Designing a nanobody against a DUF5659 domain

The site on this DUF5659 domain-containing protein from Spirochaetia posed a mixed chemical problem. Its largely helical surface set long, positively charged side chains beside nonpolar and uncharged polar ones, so a binder had to cover hydrophobic surface while replacing the water it stripped from polar groups.

Target sequence: MEERVITTDLYEGAYYLCRGAQLANVAGKKWNGKIACELTFSSPQMAELQISFFKGEALVNLLTFRRMFGQVHALTYKEKRRCQNILKNGGSL

Starting nanobody: QVQLQESGGGLVQAGGSLRLSCKASGITVSSYLLTWYRQAPGKERELVALIFTDGGTLTVDSVKGRFTISRDNVQNTVYLEMNNLKPEDTAVYYCNADNMDTGEEYWGQGTQVTVSS

This is the structural model for those sequences.
Amino acid sequence: MEERVITTDLYEGAYYLCRGAQLANVAGKKWNGKIACELTFSSPQMAELQISFFKGEALVNLLTFRRMFGQVHALTYKEKRRCQNILKNGGSL
Amino acid sequence: QVQLQESGGGLVQAGGSLRLSCKASGITVSSYLLTWYRQAPGKERELVALIFTDGGTLTVDSVKGRFTISRDNVQNTVYLEMNNLKPEDTAVYYCNADNMDTGEEYWGQGTQVTVSS
């Protein structure tokens, strides 16, 4: 029923929001000494949306995309900040 | 001094509703990225919903259609309306205000929500 895609790409994430996908999860992970923010999106059509994005067939309204990109950027900012605080205090991700 | 004070938590039966409030002082809520997080015992704090400075909102999949974040700029207050509550929604709920441009971040002290089956 619902399909899921995980991505760290802000453009891909913004595209999914433009197409009505739901944010299922946000998780920072340590990767090669840095924090990567994994965004999980869900929709009945996530596989189709992902294919459209990578085939260069993703069409969106420009202003909607600008807003969605700003939202995805803010999401990753907040999650990276949360993770940095955990690491600063001696915790593990 | 900046303060975020959550209220409206409590004990409720499954299927019930609660409305959480986060009253801000020392900041203007419309200038901040406003977020509700929750943390159940033994689990990591997790994002539930956000309202962006442009007024757009986003909720995580697990609460979509049940929870609604909103903001009242006159009362300088952020709300989380929670409907059709489930035992898995049991957690301490935290209000967070973040200004990405200045790096300012503020947390409330949390309010307990307990949903009994």

All structures and binding effects described here were predicted by computation, not measured. Numbering is sequential along each chain, and residues belong to the nanobody unless marked as the target's. Each mutant was made from the incumbent, the best design so far, beginning with the starting nanobody.

1. D98P+N99P was predicted to be strongly deleterious. In CDR3, D98 had formed salt bridges with target K78 and R81 and a hydrogen bond with target Y77, which N99 only grazed. The mutant could not be placed reliably. Consecutive prolines removed the charge and probably distorted the loop too.

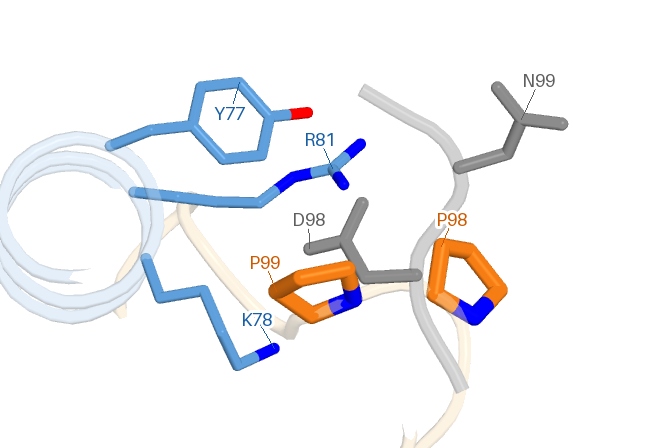
D98P+N99P overlaid on the earlier pose near target Y77, K78 and R81, with old side chains gray, new ones orange and target residues blue. Each close-up shows one of several predicted models, with close polar atoms joined by dashes; some don't hold up in repeat predictions, and the text doesn't count them.

2. G56Y+E105D was a poorer predicted binder. Y56 gained packing against target M68 and Q71, and the shorter D105 kept the salt bridge to target R81. Although new hydrogen bonds appeared elsewhere, D98 lost its hold on target Y77 and D54 its packing on target R67, which may have outweighed the gains.

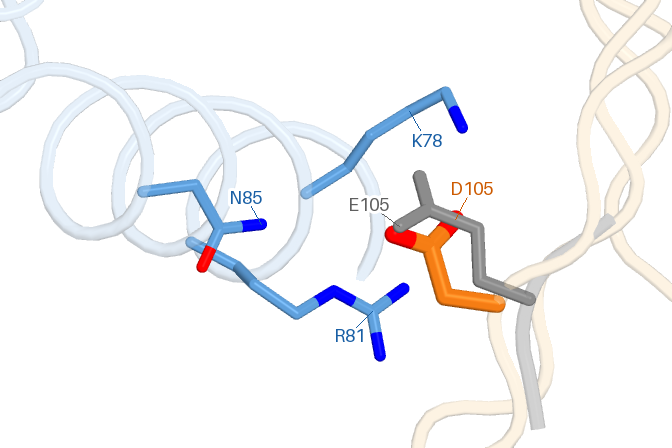
E105D beside target K78, R81 and N85.

3. F52P+L58F was predicted to bind more tightly and became the incumbent. In CDR2, P52 kept contact with target A74 but gave up target Q71, while position 58 moved from target L23 to target Q71 and L75. The T57 backbone gained a hydrogen bond to target Q71. Better coverage of the helix apparently compensated for losing the salt bridge between D54 and target R67.

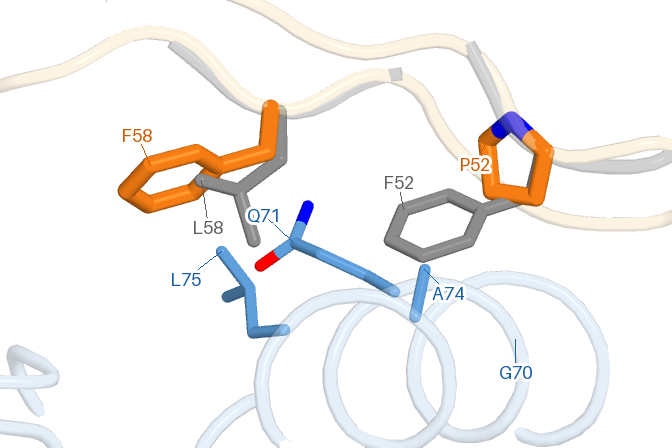
F52P+L58F near target G70, Q71, A74 and L75, with the old binder overlaid on the new pose.

4. L50K+D98N was expected to hurt badly, and no dependable complex emerged. L50 had rested on target A74 and L75, a nonpolar patch ill suited to lysine's charge. Asparagine preserved the shape of D98 without the charge needed for salt bridges. Either change could have been responsible.

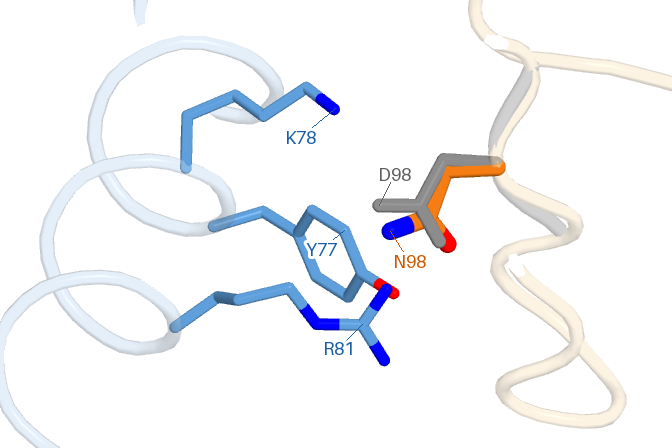
D98N overlaid on the earlier pose near target Y77, K78 and R81.

5. L33F+L50I was a far poorer predicted binder, with no reliable placement. L33 in CDR1 had lain against target A74, Y77 and K78, and L50 against target A74 and L75. Both replacements remained hydrophobic, suggesting a problem of shape, from either the larger ring or isoleucine's branch near the backbone.

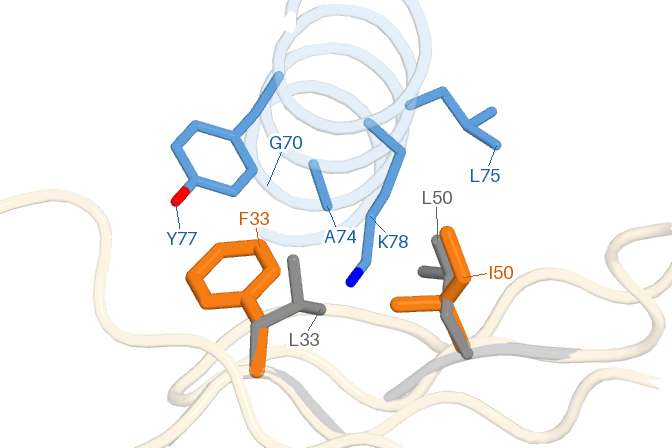
L33F+L50I overlaid on the earlier pose near target A74, L75, Y77 and K78.

6. With G56N+F58I, the nanobody was predicted to bind more weakly. N56 gained a hydrogen bond and packing with target R67, and I58 still reached target Q71 and L75. However, L50 lost contact with target A74 and L75, so poorer coverage of that patch was a plausible cause.

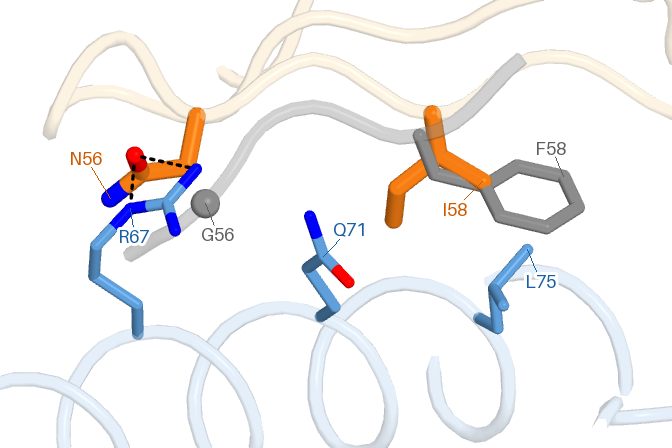
G56N+F58I beside target R67, Q71 and L75.

7. L50F+P52L was predicted to be beneficial, and both mutations were carried forward. F50 retained target A74 and L75 and extended to target Q71, while position 52 shifted from target A74 to target G70. T35 and Y37 gained hydrogen bonds to target K78. The larger side chains probably fitted the space left by the target's small glycine and alanine.

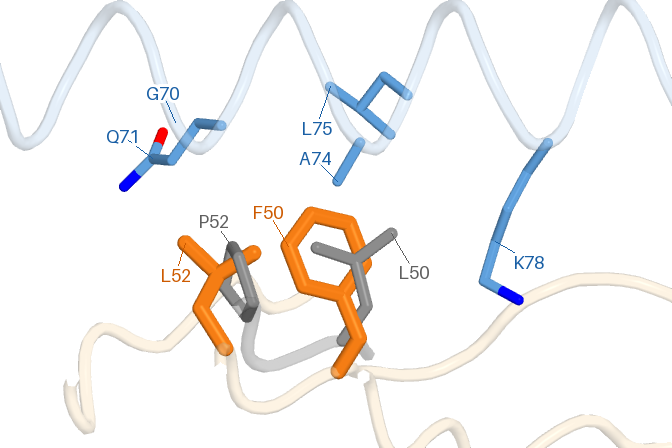
L50F+P52L beside target G70, Q71, A74, L75 and K78.

8. L33Q+D98S was predicted to bind far more weakly, and its placement was uncertain. Glutamine put a polar amide where leucine had packed against target A74 and K78. Serine lacked the reach and charge with which D98 had engaged target K78 and R81. Both losses may have mattered.

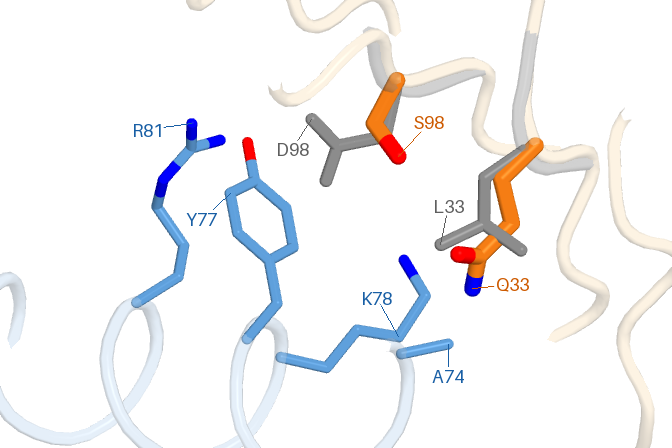
L33Q+D98S overlaid on the earlier pose near target A74, Y77, K78 and R81.

9. T57Q+M100Y was expected to hurt. The nanobody adopted a different pose, in which position 57 lost its backbone hydrogen bond to target Q71 and only brushed target Q22. M100 had covered target H73, A74 and Y77, whereas Y100 met target F69, G70 and H73. A rigid ring may have fitted the original spot less well than flexible methionine.

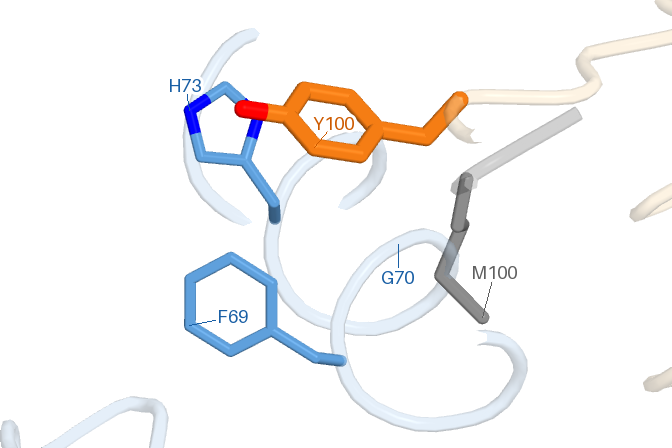
M100Y near target F69, G70 and H73, with the old binder overlaid on the new pose.

10. For L33M+M100S, the predicted effect was strongly deleterious, and no trustworthy pose was found. Serine was probably too small and polar to replace M100 against target H73, A74 and Y77. The loss of leucine's branched shape against target A74 and K78 could also have contributed.

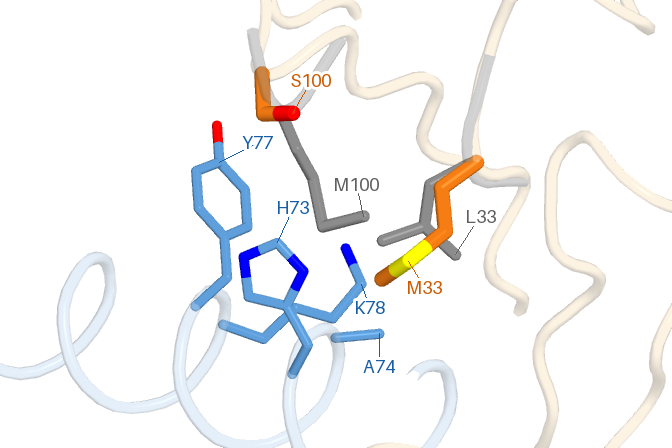
L33M+M100S overlaid on the earlier pose near target H73, A74, Y77 and K78.

11. G56N+T57A was a better predicted binder and took over as incumbent. G56 had made no stable contact, but N56 lay against target R67 and hydrogen-bonded to both that residue's backbone and target Q71. A57 kept the backbone bond to target Q71, though Y37 lost its bond to target K78. The amide probably helped, but G56N had also appeared in mutant 6, so any benefit seemed to depend on the accompanying residues.

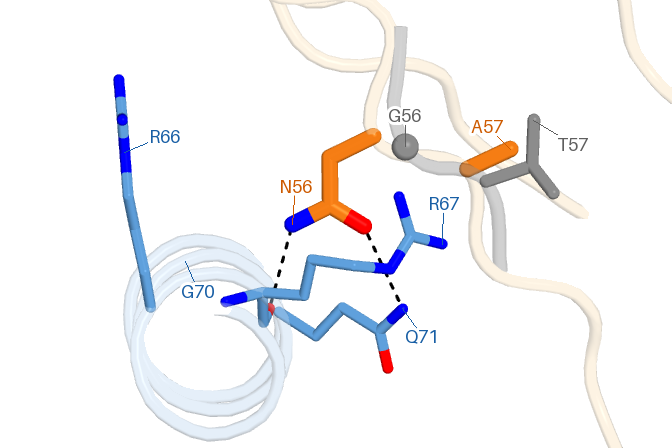
G56N+T57A beside target R66, R67, G70 and Q71.

12. F50N+D98Q was predicted to bind much more weakly. In an altered pose, N50 kept only target L75 from the patch that phenylalanine had covered. Q98 hydrogen-bonded to target K78, but the salt bridges and the contact with target Y77 were gone. Neutral amides seemed poor substitutes for an aromatic ring and an acid.

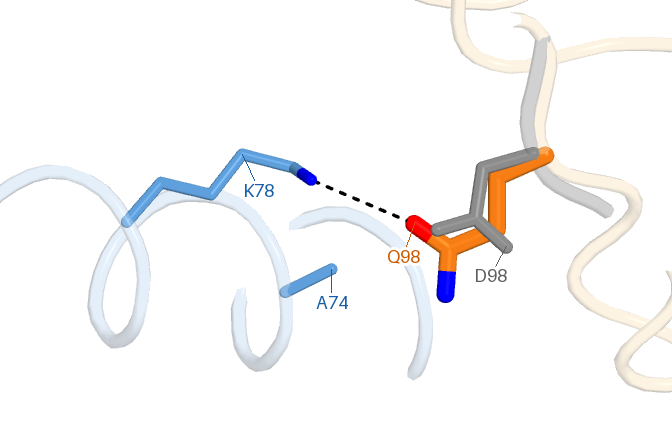
D98Q near target A74 and K78, with the old binder overlaid on the new pose.

13. D54S+G103Y was expected to hurt considerably. D54 had no stable contact to lose, and S54 merely grazed target M68 in a changed pose. The G103 backbone had hydrogen-bonded to target R81, whereas Y103 found no lasting partner. CDR3 may have needed glycine's small size or flexibility there.

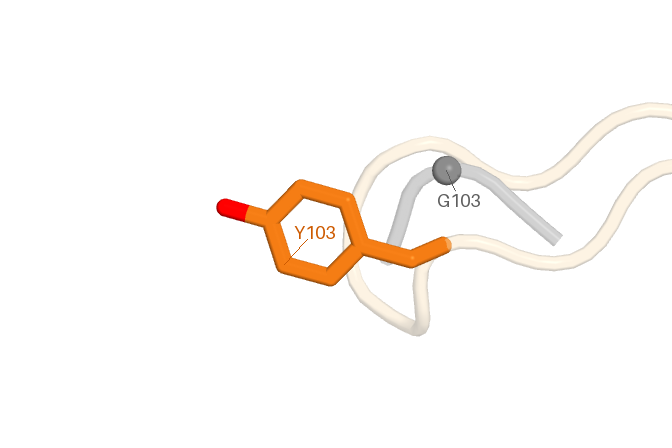
G103Y, with the old binder overlaid on the new pose and no target residue close enough to draw.

14. D54L+D98M gave a much poorer predicted binder that could not be positioned with confidence. Because D54 had no regular target partner, the likelier cause was methionine's inability to reproduce the polar bonds of D98 with target Y77, K78 and R81.

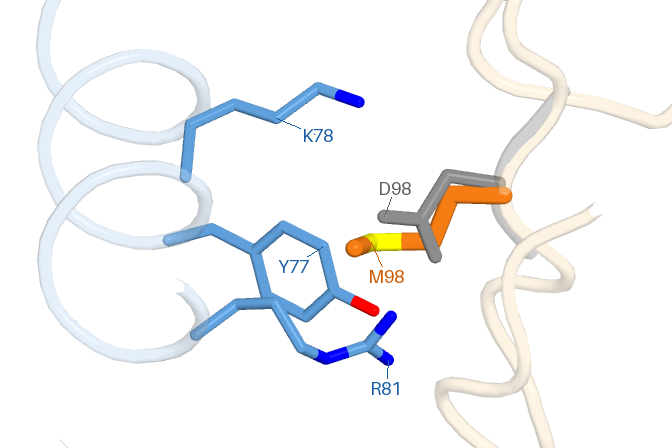
D98M overlaid on the earlier pose near target Y77, K78 and R81.

15. L52P+N56S was predicted to be highly deleterious. P52 only skimmed target G70 and A74, giving up leucine's packing on the glycine. S56 lay against target R67 and G70 without asparagine's hydrogen bonds. Proline had been acceptable in mutant 3, so the lost bonds or the changed CDR2 surroundings may have explained the drop.

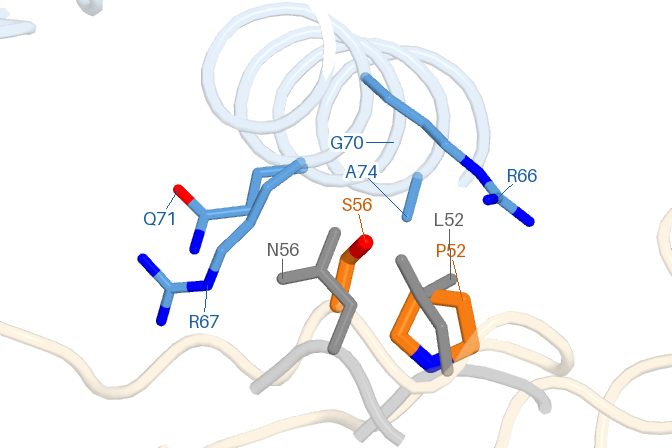
L52P+N56S beside target R67, G70, Q71 and A74.

16. With A57S+D98F, binding was predicted to be far weaker. The pose changed, and S57 lost the backbone bond to target Q71, only brushing target L23. F98 packed against target A74, Y77 and K78, but this apparently could not make up for the missing salt bridges and hydrogen bonds.

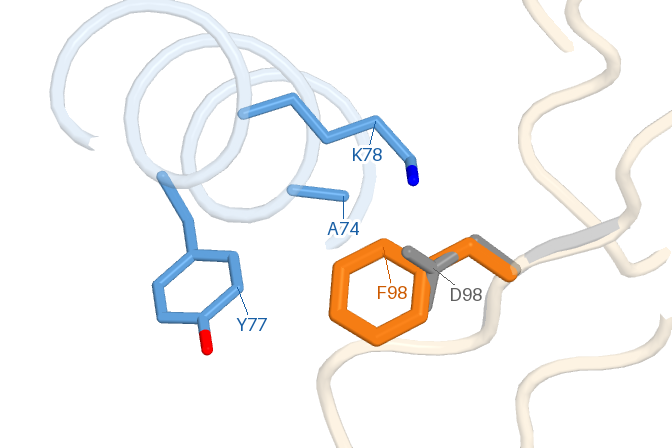
D98F near target A74, Y77 and K78, with the old binder overlaid on the new pose.

The best design overall was mutant 11, which differed from the start by L50F+F52L+G56N+T57A+L58F, all in CDR2. It was a far better predicted binder than the starting nanobody, with a confidently modelled interface.

Final sequence: QVQLQESGGGLVQAGGSLRLSCKASGITVSSYLLTWYRQAPGKERELVAFILTDGNAFTVDSVKGRFTISRDNVQNTVYLEMNNLKPEDTAVYYCNADNMDTGEEYWGQGTQVTVSS

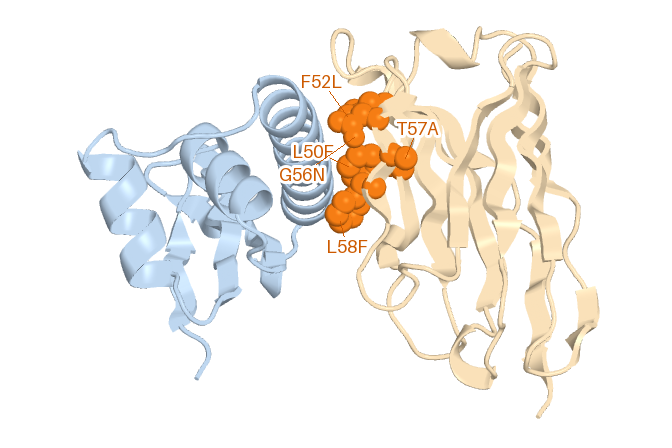
The whole final complex, with the target pale blue, the nanobody pale orange and side chains that differ from the start as orange spheres.

For this target, the predictions favored acidic residues facing target K78 and R81. D98 bridged both, supported by E105 and by hydrogen bonds from T35, N96 and the G103 backbone. They also favored hydrophobic cover along the helix: aromatic F50 and F58 over target Q71 and L75, L52 on target G70, L33 on target A74 and K78, and flexible M100 on target H73 and Y77. An amide at position 56 and the backbone at 57 supplied hydrogen bonds around target R67 and Q71.

The predictions disfavored every mutant that replaced D98, L33 or M100, made position 50 polar, or added bulk at G103. Because mutations came in pairs, these single-position preferences remained inferences. Together they favored preserving the CDR1 packing and CDR3 charges while fitting CDR2 more closely to the helix.